Designing a minibinder for a NusG-like protein

A phenylalanine, set on a strand rich in lysine and arginine, marks our site on the target, a NusG-like N-terminal domain-containing protein from Bacteroidota. The binder is a three-helix chain of 67 residues. All structures and effects here come from computer prediction, and none has been confirmed by experiment.

Target sequence: MPDRIIHMRGGAQFHETQNDFTKKAWHVFYLRPRNERIATRLISNHGYEVFCPAIPKSRLWKNRQRKKIWFPLFPNYLFVFTYHHEIYTIRRISQVVNFVSFAGKPSTITEKEVDGIRKMLELGNVITVENQFSSGEHVRIVSGPLKGHEGILVKRQNKSRFGIRLKAISHSVFIDICQSDLEKLKKAH

Starting binder: QEDEEEDEEEEEEAYEEYMEGYDEEDLKRMEELYEKFKRGDITPEEFEEFEELMQKYMEYYRRKFFQ

Structure prediction before any mutation:
């Protein structure tokens, strides 16, 4: 039954997986609803390196203080940098539904994808997320903090936006971009 | 530290309040199906139902936070 979650990602092109079990990779886990923060804490406390990207939203809190509340970019997903064998141990944690897999092989995201998302979060621009492997013109960033990252250029609400597509979870993450900071690539998809 | 723990509790309360408008019956059903999944009692049809509920939840979340 664990592989049934994969249909949520069924339109995405699966890149060739190089499962080097001697090296750590960013493994993908699917969580119980609203358990991202608890799972991050528990898994981190067991010594694992965890990535649960989140965006701050300022809220007027109960005694009229403004507080930043962190909301996950990818609800129900968590990434753990660890060895292949550890995914079965992590799966046993009560907040974890399963690790994500395609065609019977555990899914990972790349260090470059993680770096891109971290940098998007640091920039302070408006970030949006689409629950699909979105389509757009292929581009590469040639200047600025995201330099060297590749992704798609789309138009949303009359703005040009750069997107990183996460094949493993069929999500796309967008941020405003200046077209002078990118160059177009010619790729068949 | 106690200040960090209190801040986390406040963040959880705010998160729950922000999501309070989500269908409670869908949340209950997701929890029920999750328990069946962890026990190994879930049928293929029930697992498909679970996935559909999770997709609805993710779409609600996206609209609430990222639209």
């Amino acid at each position: 039954m664990p592989d049934r979650i994969i249909h949520m990602r069924g339109g995405a092109q699966f890149h060739e997986t190089q499962n080097d079990f001697t090296k750590k990779a960013w493994h993908v886990f699917y969580l119980r609803p609203r358990n991202e923060r608890i799972a991050t804490r528990l898994i981190s406390n067991h010594g694992y390196e965890v990535f649960c990207p989140a965006i701050p939203k300022s809220r007027l809190w109960k005694n009229r203080q403004r507080k930043k509340i962190w909301f996950p970019l990818f609800p129900n997903y968590l990434f753990v940098f660890t060895y292949h064998h550890e995914i079965y141990t992590i799966r046993r944690i009560s907040q974890v539904v399963n690790f994500v897999s395609f065609a019977g092989k555990p899914s990972t995201i790349t260090e470059k994808e993680v770096d891109g998302i971290r940098k998007m979060l640091e920039l302070g621009n408006v970030i949006t997320v689409e629950n699909q492997f979105s389509s757009g013109e292929h581009v590469r960033i040639v200047s600025g903090p995201l330099k060297g990252h590749e992704g798609i250029l789309v138009k949303r609400q009359n703005k040009s936006r750069f997107g990183i597509r996460l094949k493993a979870i069929s999500h796309s993450v967008f941020i405003d971009i200046c077209q002078s900071d990118l160059e177009k690539l010619k790729k068949a998809h | 530290q106690e200040d960090e723990e209190e801040d986390e509790e406040e963040e959880e309360e705010a998160y729950e309040e922000y999501m309070e408008g989500y269908d409670e019956e869908d949340l209950k059903r997701m929890e029920e199906l999750y328990e069946k999944f962890k026990r190994g009692d879930i049928t293929p049809e029930e697992f498909e139902e679970f996935e559909e509920l999770m997709q609805k939840y993710m779409e609600y979340y996206r609209r609430k936070f990222f639209q």

Every change is made in the binder, and each step is compared with the current lead, the best design up to that point.

What happens if we begin with Glu31→Arg, Met54→Asn and Tyr61→Ala? Glu31 forms a salt bridge with the target's Arg32, Met54 rests on its Tyr30, Pro33 and Asn76, and Tyr61 lies against its Pro75 and Pro72, hydrogen-bonding to the latter's backbone.

Result: Predicted affinity falls, and no reliable complex emerges. Charge reversal and lost packing are both plausible causes. We keep the starting design.

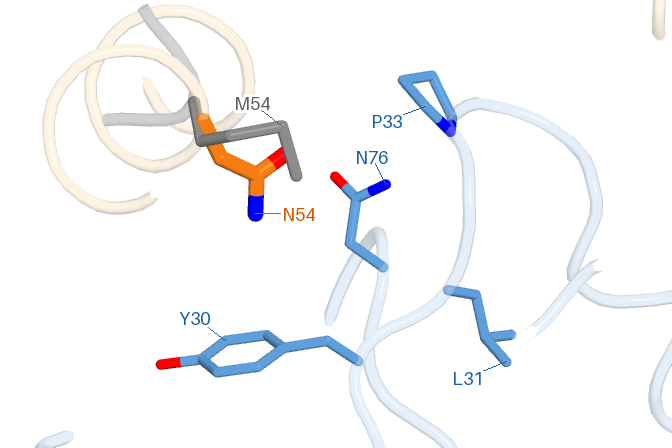
Met54→Asn beside the target's Tyr30, Pro33 and Asn76, with the old side chain gray, the new one orange and target residues blue. Dashes in these pictures mark polar contacts in a single prediction; the text follows the consensus of the predictions, so the two can differ.

How about Glu31→Ile with Gln55→Lys? Glu31 pairs with the target's Arg32, while Gln55 only grazes its Met8 and Asn131.

Result: The predicted effect is negative, again without a trustworthy pose. Removing an acid and adding a base may suit this positively charged target poorly. Neither change stays.

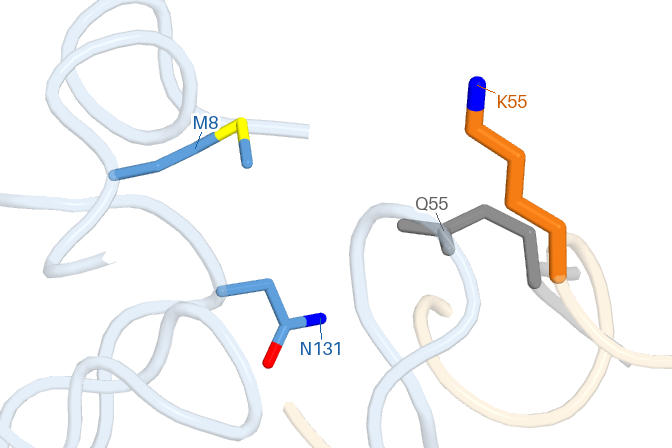
Gln55→Lys near the target's Met8 and Asn131.

What do Pro44→Val and Phe65→Leu do? In the third helix, Pro44 brushes the target's Arg4, and Phe65 packs against its Lys57 and Phe71.

Result: The pair is predicted to be beneficial and becomes the current lead. Leu65 keeps both partners, takes over the target's Ile55 from binder Phe66, and hydrogen-bonds to Lys57 through its own backbone. The smaller side chain may sit more snugly, though Val44, without lasting contacts, could help indirectly.

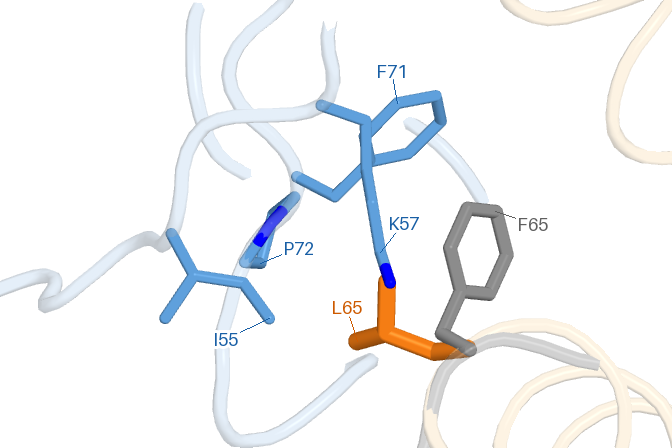
Phe65→Leu among the target's Ile55, Lys57 and Phe71.

What follows from Lys38→Gln and Tyr61→Asn? Lys38 leans on the target's Ser94, while Tyr61 covers its Phe71 and Pro75 and bonds to the Pro72 backbone.

Result: Predicted affinity falls sharply, the pose is uncertain, and both changes are dropped. Both replacements of Tyr61 accompany losses, suggesting that its ring matters, although neither was tested alone.

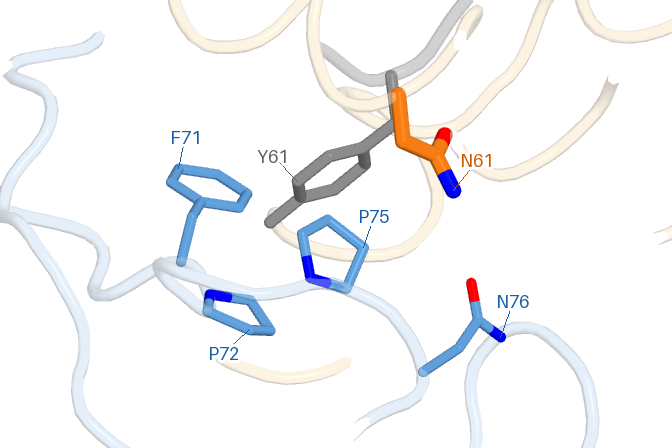
Tyr61→Asn beside the target's Phe71, Pro72 and Pro75.

Now what of Glu35→Asp and Leu65→Trp? Glu35 hardly reaches the target's Arg32, whereas Leu65 sits among its Ile55, Lys57 and Phe71.

Result: This variant is predicted to bind more weakly and is set aside. Asp35 has no stable partner, and Trp65 trades Ile55 for Arg59. The pose shifts, and the first helix loses contacts with the target's Ile69 and Phe71, perhaps displaced by the bulky indole.

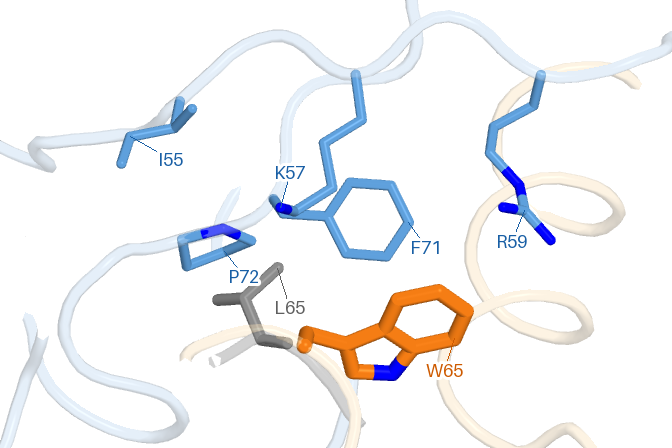
Leu65→Trp with the target's Ile55, Lys57, Arg59 and Phe71.

What if Glu35→Asp comes with Tyr18→Ile instead? Tyr18, in the first helix, lies against the target's Arg59 and Phe71.

Result: The predicted effect is neutral, so the lead stands. Ile18 retains only Phe71, which may be enough. Asp35 again lacks a partner, and its apparent harmlessness points to Trp65 as the previous step's problem.

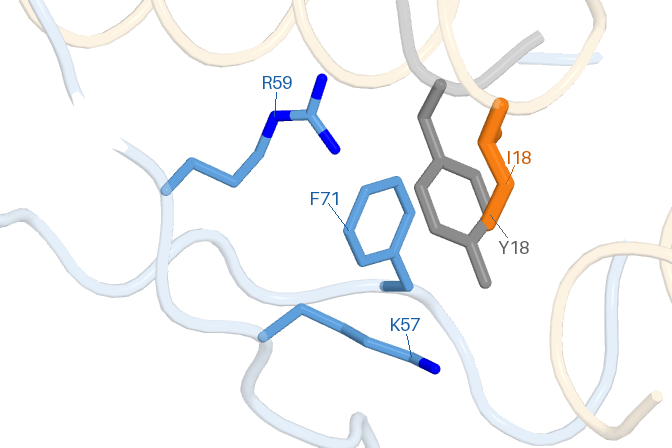
Tyr18→Ile near the target's Arg59 and Phe71.

How do Phe37→Tyr and Arg62→Leu fare? Phe37, in the second helix, rests on the target's Val97, and Arg62 on its Asn131.

Result: Predicted affinity rises, and we carry both forward. Tyr37 keeps the packing and adds a hydrogen bond to the Val97 backbone, while Leu62 extends to the target's Pro75 and Val129. A hydroxyl suits an available backbone group and leucine suits nonpolar neighbours, so either could contribute.

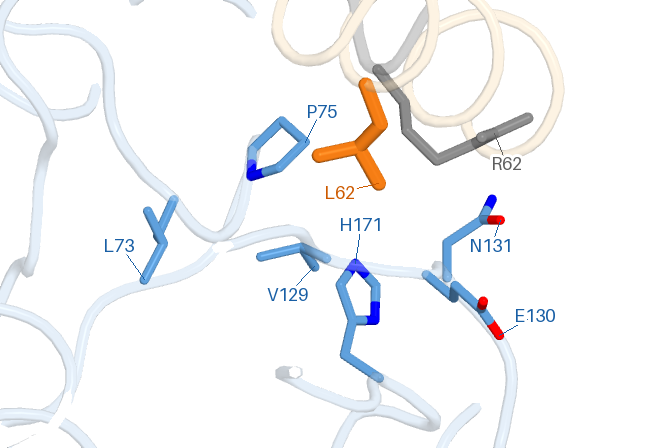
Arg62→Leu among the target's Pro75, Val129 and Asn131.

What about Phe50→Leu and Gln55→Glu? Phe50 barely meets the target's Val97, and Gln55 is equally marginal at its Asn131.

Result: The pair is predicted to be neutral and is not adopted. Leu50 makes no steady contact, and Glu55 forms a salt bridge with the target's Arg4. Such a peripheral pairing may be worth little in water.

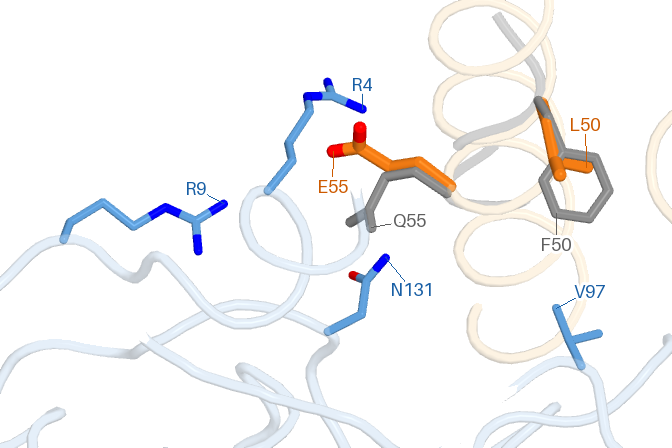
Gln55→Glu and Phe50→Leu with the target's Arg4, Val97 and Asn131.

Suppose we try Glu11→Tyr and Met58→Gln? Glu11 pairs with the target's Arg37 and touches its Ile69, while Met58 packs against its Tyr30, Pro75, Asn76 and Tyr77.

Result: This design is predicted to bind more tightly and takes the lead. Tyr11 gives up the salt bridge but spreads across Arg37, Ile69, Phe71 and Pro72. Gln58 hydrogen-bonds to Asn76 and the Pro75 backbone. Each seems well matched, a ring on a largely nonpolar patch and an amide beside a polar loop, but their shares cannot be separated.

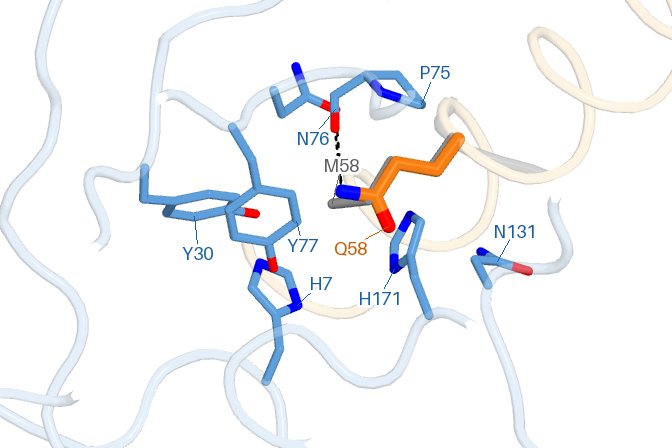
Met58→Gln near the target's Tyr30, Pro75 and Asn76.

Where do Ala14→Gly, Glu31→Gln and Tyr37→Phe take us? Ala14 nestles against the target's Arg59 and Ile69, Glu31 pairs with its Arg32, and Tyr37 hydrogen-bonds to its Asn98 and Val97 backbone.

Result: The predicted effect is strongly negative, and all three are discarded. Gly14 scarcely reaches Ile69, Gln31 reduces the salt bridge to a hydrogen bond, and Phe37 keeps only its packing on Val97. These losses may add up, and glycine may also loosen the helix.

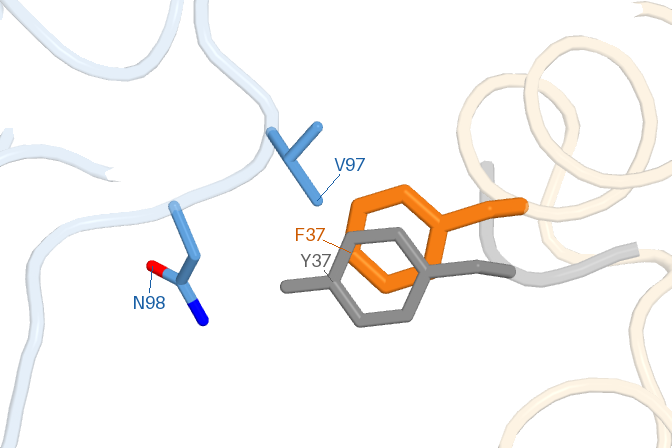
Tyr37→Phe beside the target's Val97 and Asn98.

And Ala14→Ile with Leu62→Gln? Ala14 touches the target's Arg59 and Ile69, and Leu62 its Pro75, Val129, Glu130 and Asn131.

Result: The combination is predicted to be deleterious, leaving the lead in place. Ile14 additionally reaches the target's Trp61, but binder Tyr11 slips off Phe71 and Pro72. Gln62 bonds to the target's His171 while losing Val129 and Glu130, possibly a poor exchange for nonpolar packing.

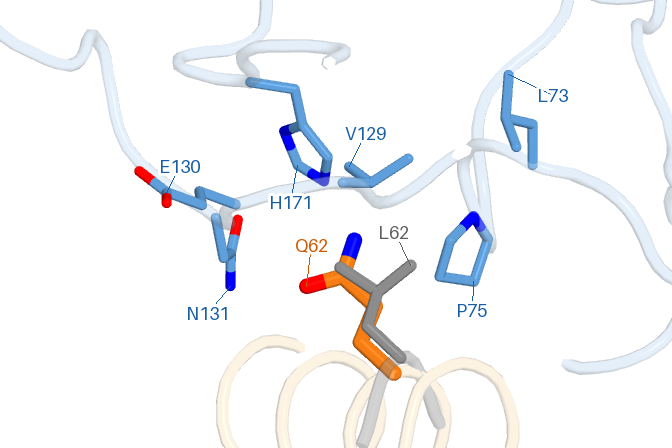
Leu62→Gln among the target's Pro75, Val129 and His171.

What comes of Glu13→Val and Gln55→Asp? Glu13 lies on the target's Trp61, and Gln55 now hydrogen-bonds to its Arg9 and, through the backbone, Asn131.

Result: Predicted affinity holds about level, and neither is kept. Val13 still touches Trp61, and Asp55 forms a salt bridge with Arg9 but loses Asn131. Once more, an acid here brings no evident gain.

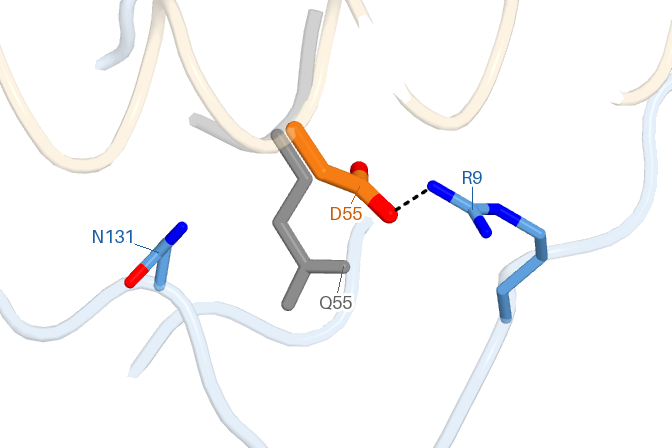
Gln55→Asp with the target's Arg9 and Asn131.

What happens with Leu27→Tyr, Tyr34→Met and Leu62→Trp? Leu27 has no regular partner, and Tyr34 touches the target's Arg32 and Val97 and bonds to its Ser94 backbone. Leu62 occupies the patch around the target's Pro75 and Val129.

Result: The predicted effect is positive, and all three join the lead. Tyr27 and Met34 both reach the target's Pro33, with Met34 retaining Val97. Trp62 keeps leucine's contacts, adds His171 and hydrogen-bonds to the Leu73 backbone. Indole offers both a broad surface and a hydrogen-bond donor, which may help, though no change is isolated.

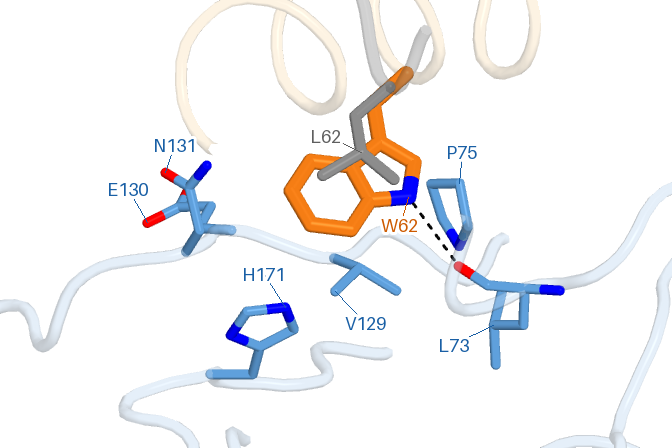
Leu62→Trp with the target's Leu73, Pro75, Val129 and His171.

What if Ala14→Ile is paired with Glu51→Met? Ala14 still meets the target's Arg59 and Ile69, while Glu51 skims its Tyr30.

Result: The predicted effect is neutral, and the lead is unchanged. Ile14 contacts Arg59, Trp61 and Phe71, and Met51 settles on Tyr30, without net benefit. Isoleucine seems tolerable, which casts suspicion on Gln62 for the earlier loss.

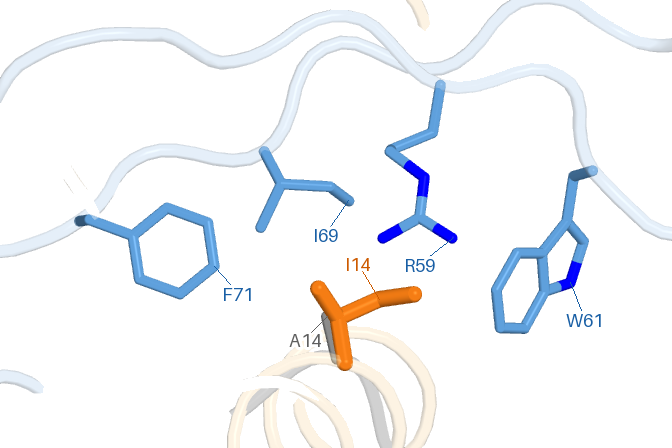
Ala14→Ile among the target's Arg59, Trp61 and Phe71.

How do Ala14→Gly and Glu59→Lys compare? Ala14 sits against the target's Arg59 and Ile69, and Glu59 against its Asn131.

Result: The variant is predicted to bind far more weakly, has no dependable pose and is dropped. Gly14 features in another steep loss, suggesting that this helix position needs a side chain, although the added positive charge may also hurt.

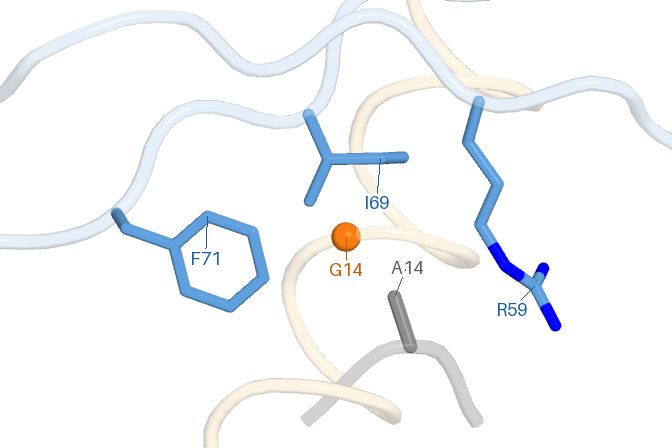
Ala14→Gly, overlaid on the lead's pose, near the target's Arg59, Ile69 and Phe71.

The best design overall carries Glu11→Tyr, Leu27→Tyr, Tyr34→Met, Phe37→Tyr, Pro44→Val, Met58→Gln, Arg62→Trp and Phe65→Leu. It is predicted to bind far more tightly than the start, with a confidently modelled interface.

Final binder: QEDEEEDEEEYEEAYEEYMEGYDEEDYKRMEELMEKYKRGDITVEEFEEFEELMQKYQEYYWRKLFQ

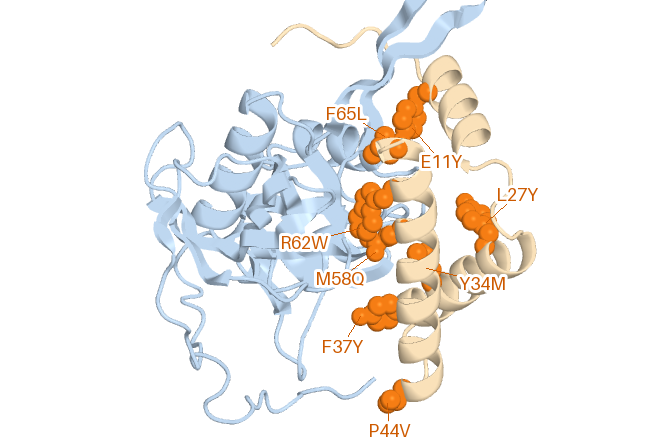
The final complex, with the target pale blue, the binder pale orange and side chains differing from the start as orange spheres.

So what does this target want? The predictions favor covering its Ile69, Phe71, Pro72 and Pro75 with aromatic rings at binder positions 11 and 61, alongside alanine at 14 and leucine at 65. Near its Leu73, Pro75 and Val129, they favor a large, mostly nonpolar residue at 62 and a hydrogen-bonding amide at 58. Across its Pro33 and Val97, they favor tyrosines at 27 and 37 with methionine at 34, and an acid at 31 near its Arg32.

With the caution that changes always came in groups, the predictions argue against glycine at 14, small residues at 61, glutamine at 62, tryptophan at 65 and extra positive charge facing this basic surface.